Side-chain swaps in a minibinder against an SCP domain-containing protein

The target was an SCP domain-containing protein from Strongyloidea, a group of parasitic nematodes. Its sequence, possibly a single domain of the protein, was: MMQTITDVKYMIKKSKYTALSEVNFQRGCLDAHNDLRQRYGVAPLMWSAELADMAHAWAVKLSDRGRILYPELPGIGENILLTEANEHSHLPTGAEVVTSWESEVDQFDFDRPRWNPKCQRFSQMVWRDTTELGAARAWNTAKNCVAVVCFYRPSGNSNAPGTFYFSLIYFLHSLVS

The site combined a helical stretch rich in aromatic and aliphatic side chains, near the target's C-terminus, with the end of another helix and nearby loops. The binder was a three-helix protein of 78 residues that began as: MSEAERRADRYIRVLYGFAQPAVAGLRKLGLAKEIMEVREVILEVVRAIAKRDEKEAERKFKGYLVFRKKVDAIIASQ

Backbone model:
């Protein structure tokens, strides 16, 4: 219950710190995606408040659940991270999340076939026709479960029948057949 | 996995995410010659990767980055 101007200012100050932390995450996430896309010659993503609200709702659900569950949203791509705050209570920043997904690519090895049909995190971040991003983070402190959710529209990535290398080669071959 | 292999995998994924949408866009515009240019530019990168020639792969990928701007501009003009 708010009883004075001082109480209102305190509530606003507390809300500002909480909101600023999540706004900083969302801004960092968008900027890191677009820095990555610029490096690979792909047009920048535009922020979608609709996708961000959806990402927040899903991130809260995942942080409470403590286990990954993927929504089946037609036409919307997704990248999800479930982790813990470290011993310093540090939560993943947008830049850290994008860097982690960039570094977790599939093994490129002709001699050891590796199927990863549902893990397309890097490819979604740099997908040419994807134009919108919305992202959010949630932390269940009791379980120490941090969920990061990014939603993309239009969805990138298709299920490759093999590695991305072979799928690309087959596609290029099809253009002359 | 080596850094060279990770870099090659990233190139392949970028090229894969570009190829299908770009060809689809050019096909709607009836631009068959540009489709074959897309194919050849991408194949130059792929061939360098297959030879494990890191310096050539980087050079060809940079050439692709320049070339893709032309394709994106053509498709966006519609």
């Amino acid at each position: 219950m708010m009883q004075t101007i001082t109480d209102v200012k305190y509530m606003i100050k507390k809300s500002k710190y909480t909101a600023l932390s999540e706004v900083n995450f969302q801004r960092g996430c968008l900027d890191a995606h677009n820095d990555l896309r610029q490096r690979y010659g792909v047009a920048p993503l535009m922020w979608s408040a609709e996708l961000a609200d959806m990402a927040h709702a899903w991130a809260v659900k995942l942080s409470d659940r403590g286990r990954i569950l993927y929504p089946e949203l037609p036409g919307i791509g997704e990248n999800i991270l479930l982790t813990e705050a470290n011993e310093h209570s540090h939560l993943p920043t947008g830049a850290e999340v994008v860097t982690s997904w960039e570094s977790e690519v599939d093994q490129f090895d002709f001699d050891r076939p590796r199927w990863n049909p549902k893990c397309q995190r890097f490819s979604q971040m740099v997908w040419r026709d994807t134009t919108e991003l919305g992202a959010a983070r949630a932390w269940n402190t009791a379980k120490n479960c941090v969920a990061v959710v990014c939603f993309y529209r239009p969805s990138g990535n298709s299920n490759a029948p093999g590695t991305f290398y072979f799928s690309l080669i087959y596609f290029l071959h099809s253009l002359v057949s | 996995m080596s850094e060279a292999e990770r870099r090659a995998d990233r190139y392949i994924r970028v090229l894969y995410g570009f190829a299908q949408p770009a060809v689809a866009g050019l096909r709607k515009l009836g631009l068959a010659k540009e489709i074959m240019e897309v194919r050849e530019v991408i194949l130059e990168v792929v061939r360098a990767i297959a030879k494990r020639d890191e310096k050539e792969a980087e050079r060809k990928f940079k050439g692709y980055l320049v070339f893709r701007k032309k394709v994106d501009a053509i498709i966006a003009s519609q």

At the start, the binder's first helix lay against target residues including Tyr40, Phe164, Leu168 and Phe171, while its second helix reached Tyr165, Leu172 and Leu175. All structures and outcomes described here were computed, and none was confirmed by experiment. Each round was compared with the parent sequence, meaning the best design up to that point.

Round 1 made four swaps in the binder: Arg10 to Glu, Val14 to Glu, Ile42 to Val and Ala50 to Asn. Predicted affinity increased greatly, and this became the parent sequence. The pose shifted, and target Tyr40 passed from binder positions 10 and 14 in the first helix to Leu43 and Arg47 in the second. Binder Val42 still met target Leu168 and Leu172. Where Ala50 had only grazed target Tyr165, Asn50 hydrogen-bonded to Tyr165, Arg128 and the backbone of Tyr40. A small amide plausibly suited this polar patch, but no single swap could be credited with the gain.

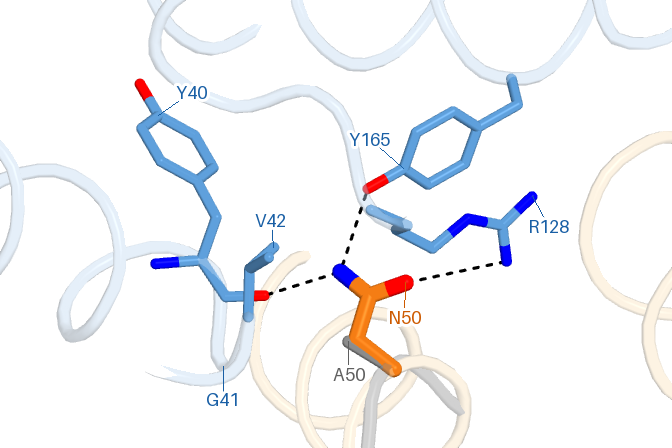
Ala50 to Asn, with the old binder laid onto the new pose, showing the old side chain in gray, the new in orange, and target Tyr40, Arg128 and Tyr165 in blue. Only one of the repeated predictions is pictured each time, with dashes for its possible hydrogen bonds; a bond that most other predictions lack is treated as absent in the text.

In round 2, Tyr16 to Lys in the binder's first helix underperformed badly in silico. The tyrosine had rested against target Phe164, Ser167 and Leu168, and the variant could not be placed reliably. A flexible, charged chain was probably a poor substitute for a ring on this largely nonpolar surface.

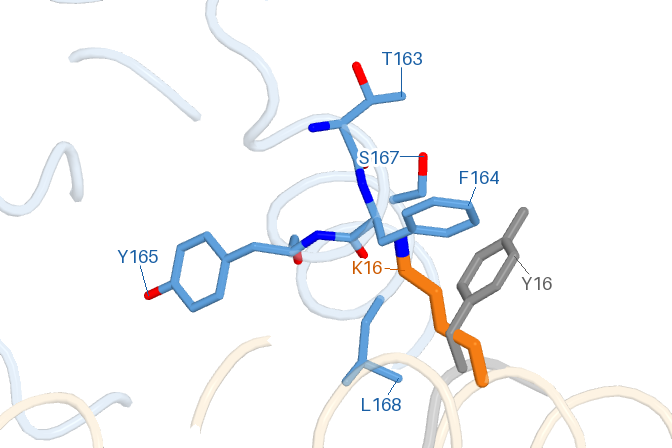
Tyr16 to Lys, overlaid on the parent pose near target Phe164, Ser167 and Leu168.

Round 3 changed binder Ile12 to Lys, one helical turn away, and the variant was predicted to bind far more weakly. Ile12 had touched the target's aromatic Phe164 and Tyr165. No dependable pose emerged with lysine, perhaps because of the cost of burying its charge.

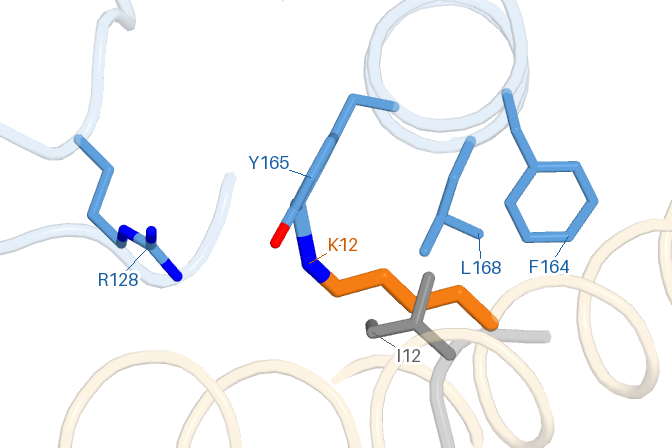
Ile12 to Lys beside target Phe164, Tyr165 and Leu168.

With binder Tyr16 to Asn in round 4, predicted affinity decreased sharply. Asparagine still touched target Phe164 and hydrogen-bonded to the backbone of Leu168, but it gave up the packing against Ser167 and Leu168. Binder Leu43 and Arg47 also left target Tyr40. A new salt bridge from binder Asp9 to target Arg128 apparently could not compensate.

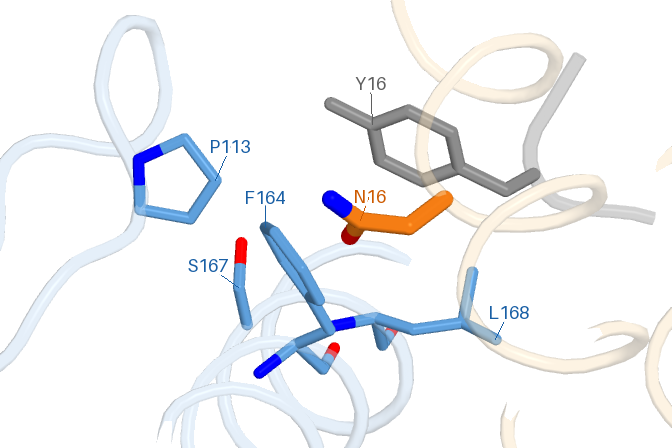
Tyr16 to Asn with target Pro113, Phe164, Ser167 and Leu168.

Round 5 swapped Asn50 to Glu in the binder's second helix, giving a design predicted to bind much worse. The asparagine had hydrogen-bonded to the target's Tyr40 backbone, Arg128 and Tyr165, whereas the variant had no trustworthy pose. Glutamate might seem a natural partner for arginine, but it is longer and cannot donate hydrogen bonds, either of which may have spoiled the fit.

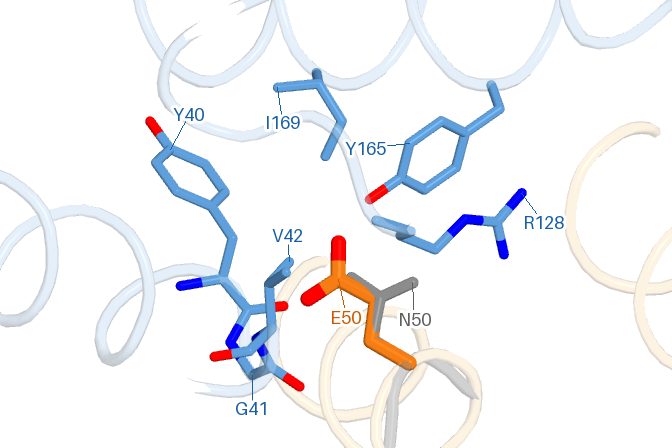
Asn50 to Glu, overlaid on the parent pose near target Tyr40, Arg128 and Tyr165.

Binder Leu15 to Lys, in round 6, underperformed in silico by a wide margin. This first-helix leucine had leaned on target Leu168, and with lysine the binder's placement became uncertain. A leucine surface offers a charge no partner, which was the likely difficulty.

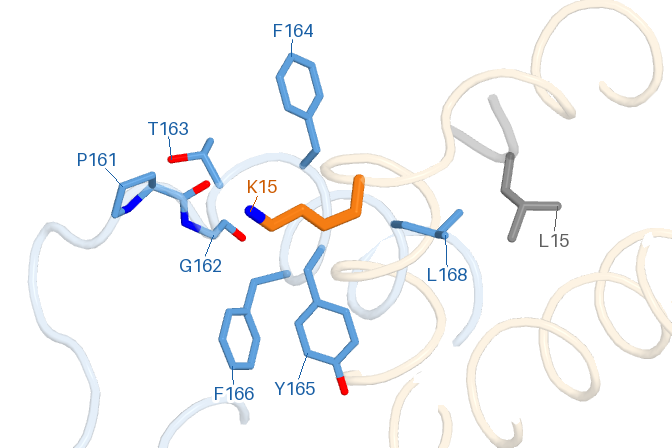
Leu15 to Lys, overlaid on the parent pose near target Phe164, Tyr165 and Leu168.

Round 7 tried binder Leu43 to Phe, and predicted affinity decreased steeply. From the second helix, leucine had bridged target Tyr40 and Leu172. Phenylalanine kept only Leu172, and binder Asn50 stopped packing against target Arg128. Both side chains are hydrophobic, so shape seemed to be the issue.

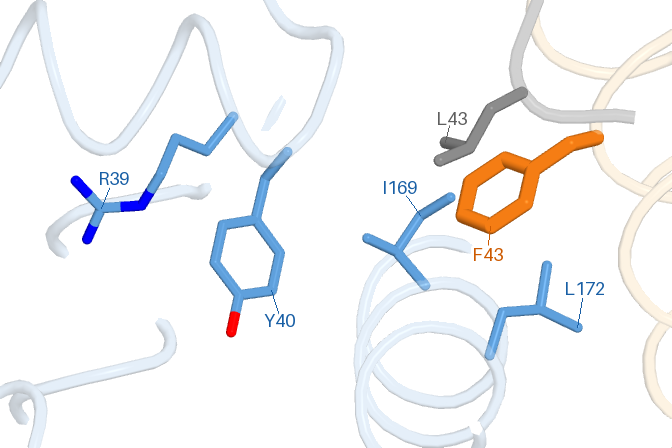
Leu43 to Phe with target Tyr40, Ile169 and Leu172.

In round 8, the binder with Val42 to Phe was predicted to bind far more weakly. Valine had fitted against target Leu168 and Leu172, as had isoleucine before it. The variant yielded no convincing complex, suggesting too little room for a ring.

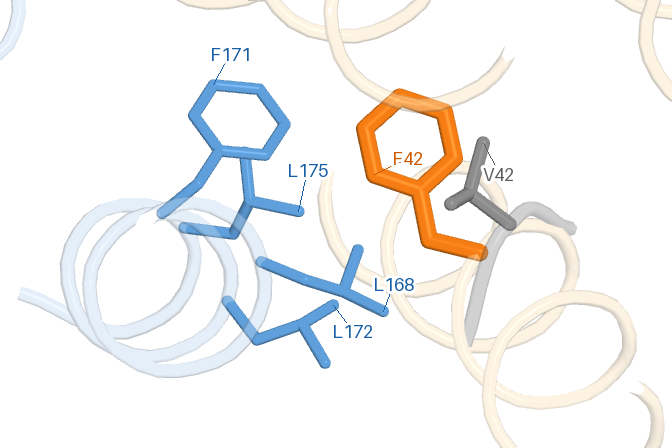
Binder Val42 to Phe near target Leu168, Phe171 and Leu172.

Round 9 changed Arg39 to Trp in the binder's second helix, and it strongly underperformed in silico. Like arginine, tryptophan lay against target Leu172, Leu175 and Val176 and hydrogen-bonded to the Leu172 backbone. Elsewhere, binder Val46 gained target Leu168, and binder Asn50 lost its hydrogen bond to target Arg128. These small differences did not explain so large a drop.

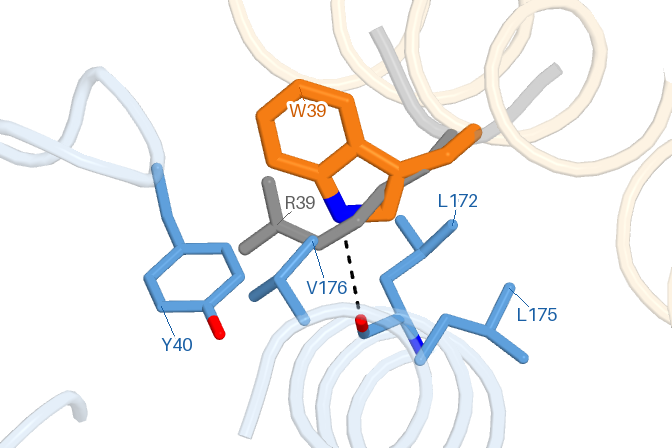
Binder Arg39 to Trp with target Leu172, Leu175 and Val176.

Binder Leu15 to Val, in round 10, left predicted affinity about the same, and the parent sequence was retained. The shorter valine only brushed target Leu168, but binder Ile12 and Val46 picked up contact with that residue. Set beside the lysine result, this suggested that nonpolar character mattered more than reach at position 15.

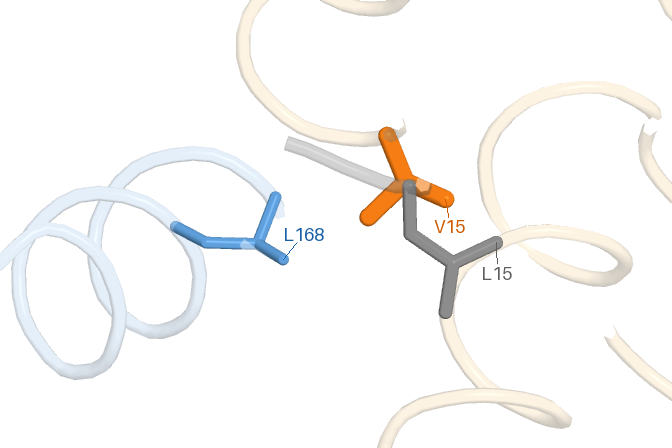
Leu15 to Val next to target Leu168.

Round 11 swapped binder Leu43 to Met, and the design was predicted to bind much worse. Leucine's bridge between target Tyr40 and Leu172 gave way to a complex that could not be modelled with confidence. Since neither a flexible chain nor a ring had replaced it, leucine's compact, branched shape probably mattered.

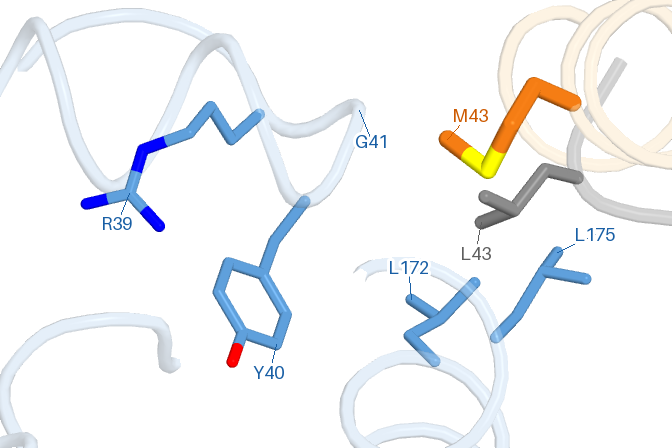
Leu43 to Met near target Tyr40, Leu172 and Leu175.

In round 12, Gln20 to Phe in the binder's first helix outperformed the parent sequence in silico and was carried forward. Glutamine had touched only target Phe171. Phenylalanine kept that contact and also reached Phe110 and Asp111 in a target loop, so the ring likely helped by extending the packing from helix to loop.

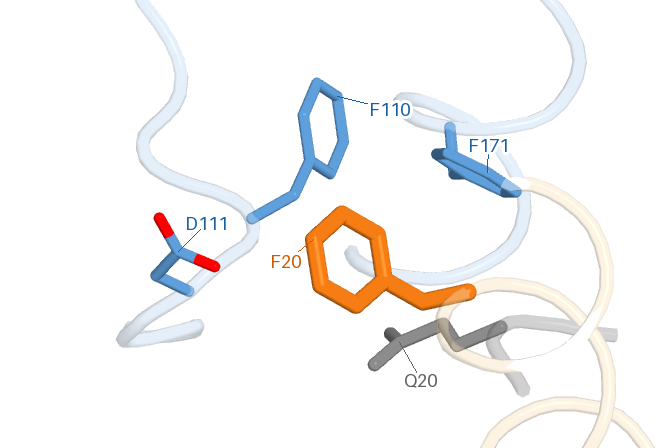
Gln20 to Phe with target Phe110, Asp111 and Phe171.

Round 13 took binder Tyr16 to Arg, and predicted affinity decreased greatly. In the new parent sequence, tyrosine had covered target Pro113, Phe164, Ser167 and Leu168. Arginine kept Phe164 and hydrogen-bonded to Ser167 but lost the rest, while binder Leu15 left target Leu168 and binder Phe20 left target Asp111. As with lysine and asparagine, a polar group seemed unable to stand in for a broad aromatic face.

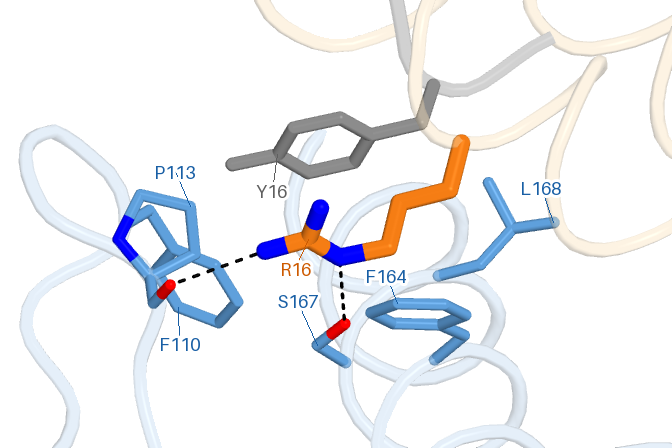
Tyr16 to Arg among target Pro113, Phe164, Ser167 and Leu168.

Round 14 combined the binder swaps Ala19 to Leu, Phe20 to Lys, Met36 to Leu and Asn50 to Glu. The result was predicted to bind far more weakly, and its pose was unresolved. Ala19 and Phe20 had both met target Phe171, Met36 had skimmed target Leu175 and Val176, and Asn50 had held the polar patch. Glu50 had already been damaging alone, and losing the Phe20 ring may have added to that, but the effects could not be separated.

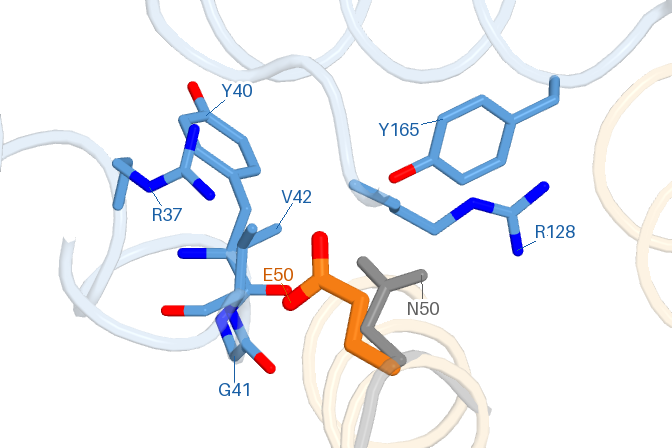
Asn50 to Glu, superimposed on the parent pose beside target Tyr40, Gly41, Arg128 and Tyr165.

Binder Asn50 to Gln, in round 15, underperformed heavily in silico. Glutamine kept the hydrogen bond to target Tyr165, but its backbone partner moved from target Tyr40 to Gly41, and it no longer touched target Val42 or Arg128. Binder Leu43 and Arg47 lost target Tyr40, although binder Asp9 gained a salt bridge to target Arg128. One extra methylene apparently disturbed how the second helix sat.

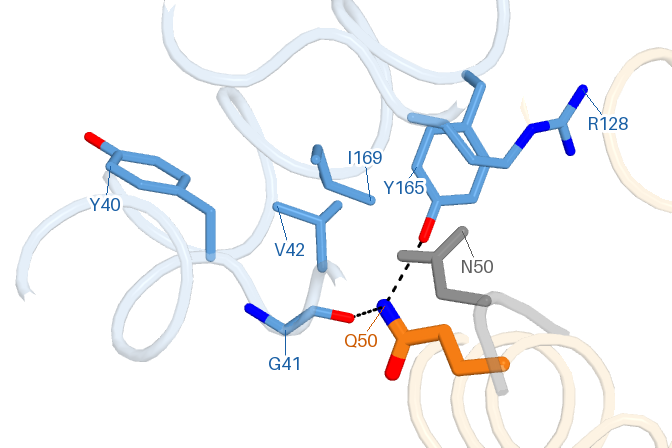
Asn50 to Gln with target Tyr40, Gly41, Val42 and Tyr165.

Round 16 brought together Leu15 to Met, Leu43 to Phe, Val46 to Gln and Asn50 to Arg in the binder, which was then predicted to bind much worse. Leu15 and Val46 had flanked target Leu168, while Leu43 and Asn50 had engaged target Tyr40. No reliable pose was found. Phe43 had been costly alone, and arginine was probably too long for position 50, but the loss could not be assigned to any one swap.

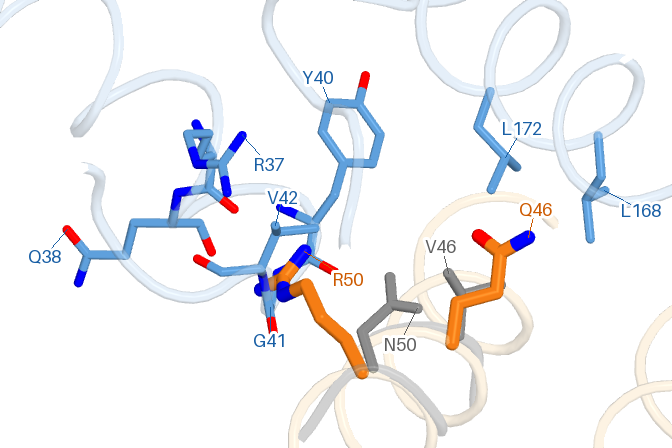
Asn50 to Arg and Val46 to Gln, overlaid on the parent pose near target Tyr40, Gly41, Leu168 and Leu172.

In round 17, the binder with Pro21 to Lys was predicted to bind more tightly, and the swap was kept. Neither residue made lasting contact with the target, though binder Met36 now settled against target Leu175. The contacts did little to explain the gain. Proline disrupts helical hydrogen bonding, so its removal may have steadied the first helix beside Phe20.

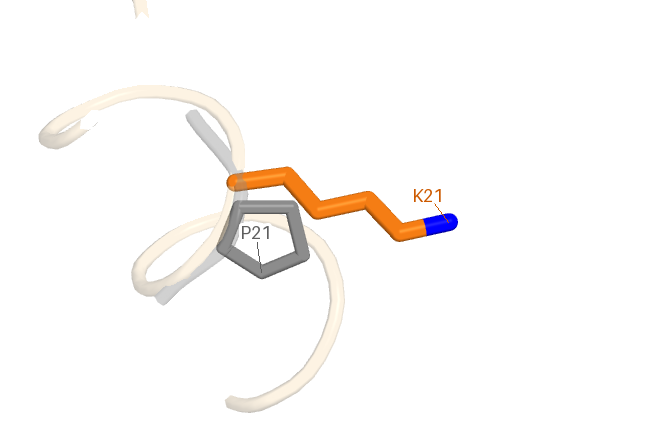
Pro21 to Lys, with no target residue close enough to be drawn.

That design was the best overall, with a confidently modelled interface and a predicted affinity far above that of the start. It carried Arg10 to Glu, Val14 to Glu, Gln20 to Phe, Pro21 to Lys, Ile42 to Val and Ala50 to Asn, and read: MSEAERRADEYIRELYGFAFKAVAGLRKLGLAKEIMEVREVVLEVVRAINKRDEKEAERKFKGYLVFRKKVDAIIASQ

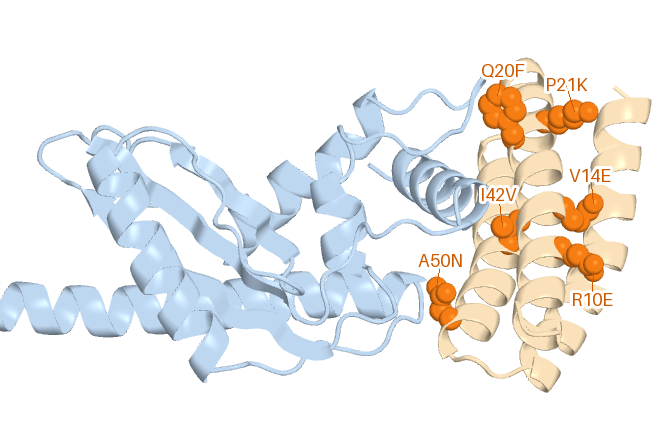
The whole final complex, with the target in pale blue, the binder in pale orange and the side chains that differ from the start as orange spheres.

Against this target, the predictions favored two binder helices covering the hydrophobic stretch from target Phe164 to Val176. On the binder's first helix, that meant nonpolar residues at 12 and 15, tyrosine at 16, a phenylalanine at 20 reaching target Phe110 and Phe171, and lysine over proline at 21. On the second, it meant arginine over tryptophan at 39, a small branched residue at 42, leucine at 43, and asparagine at 50 to hydrogen-bond with target Tyr165 and the Tyr40 backbone. The predictions disfavored positive charge at binder positions 12, 15 and 16, loss of the ring at 16, added bulk at 42, and even seemingly mild replacements at 43 and 50.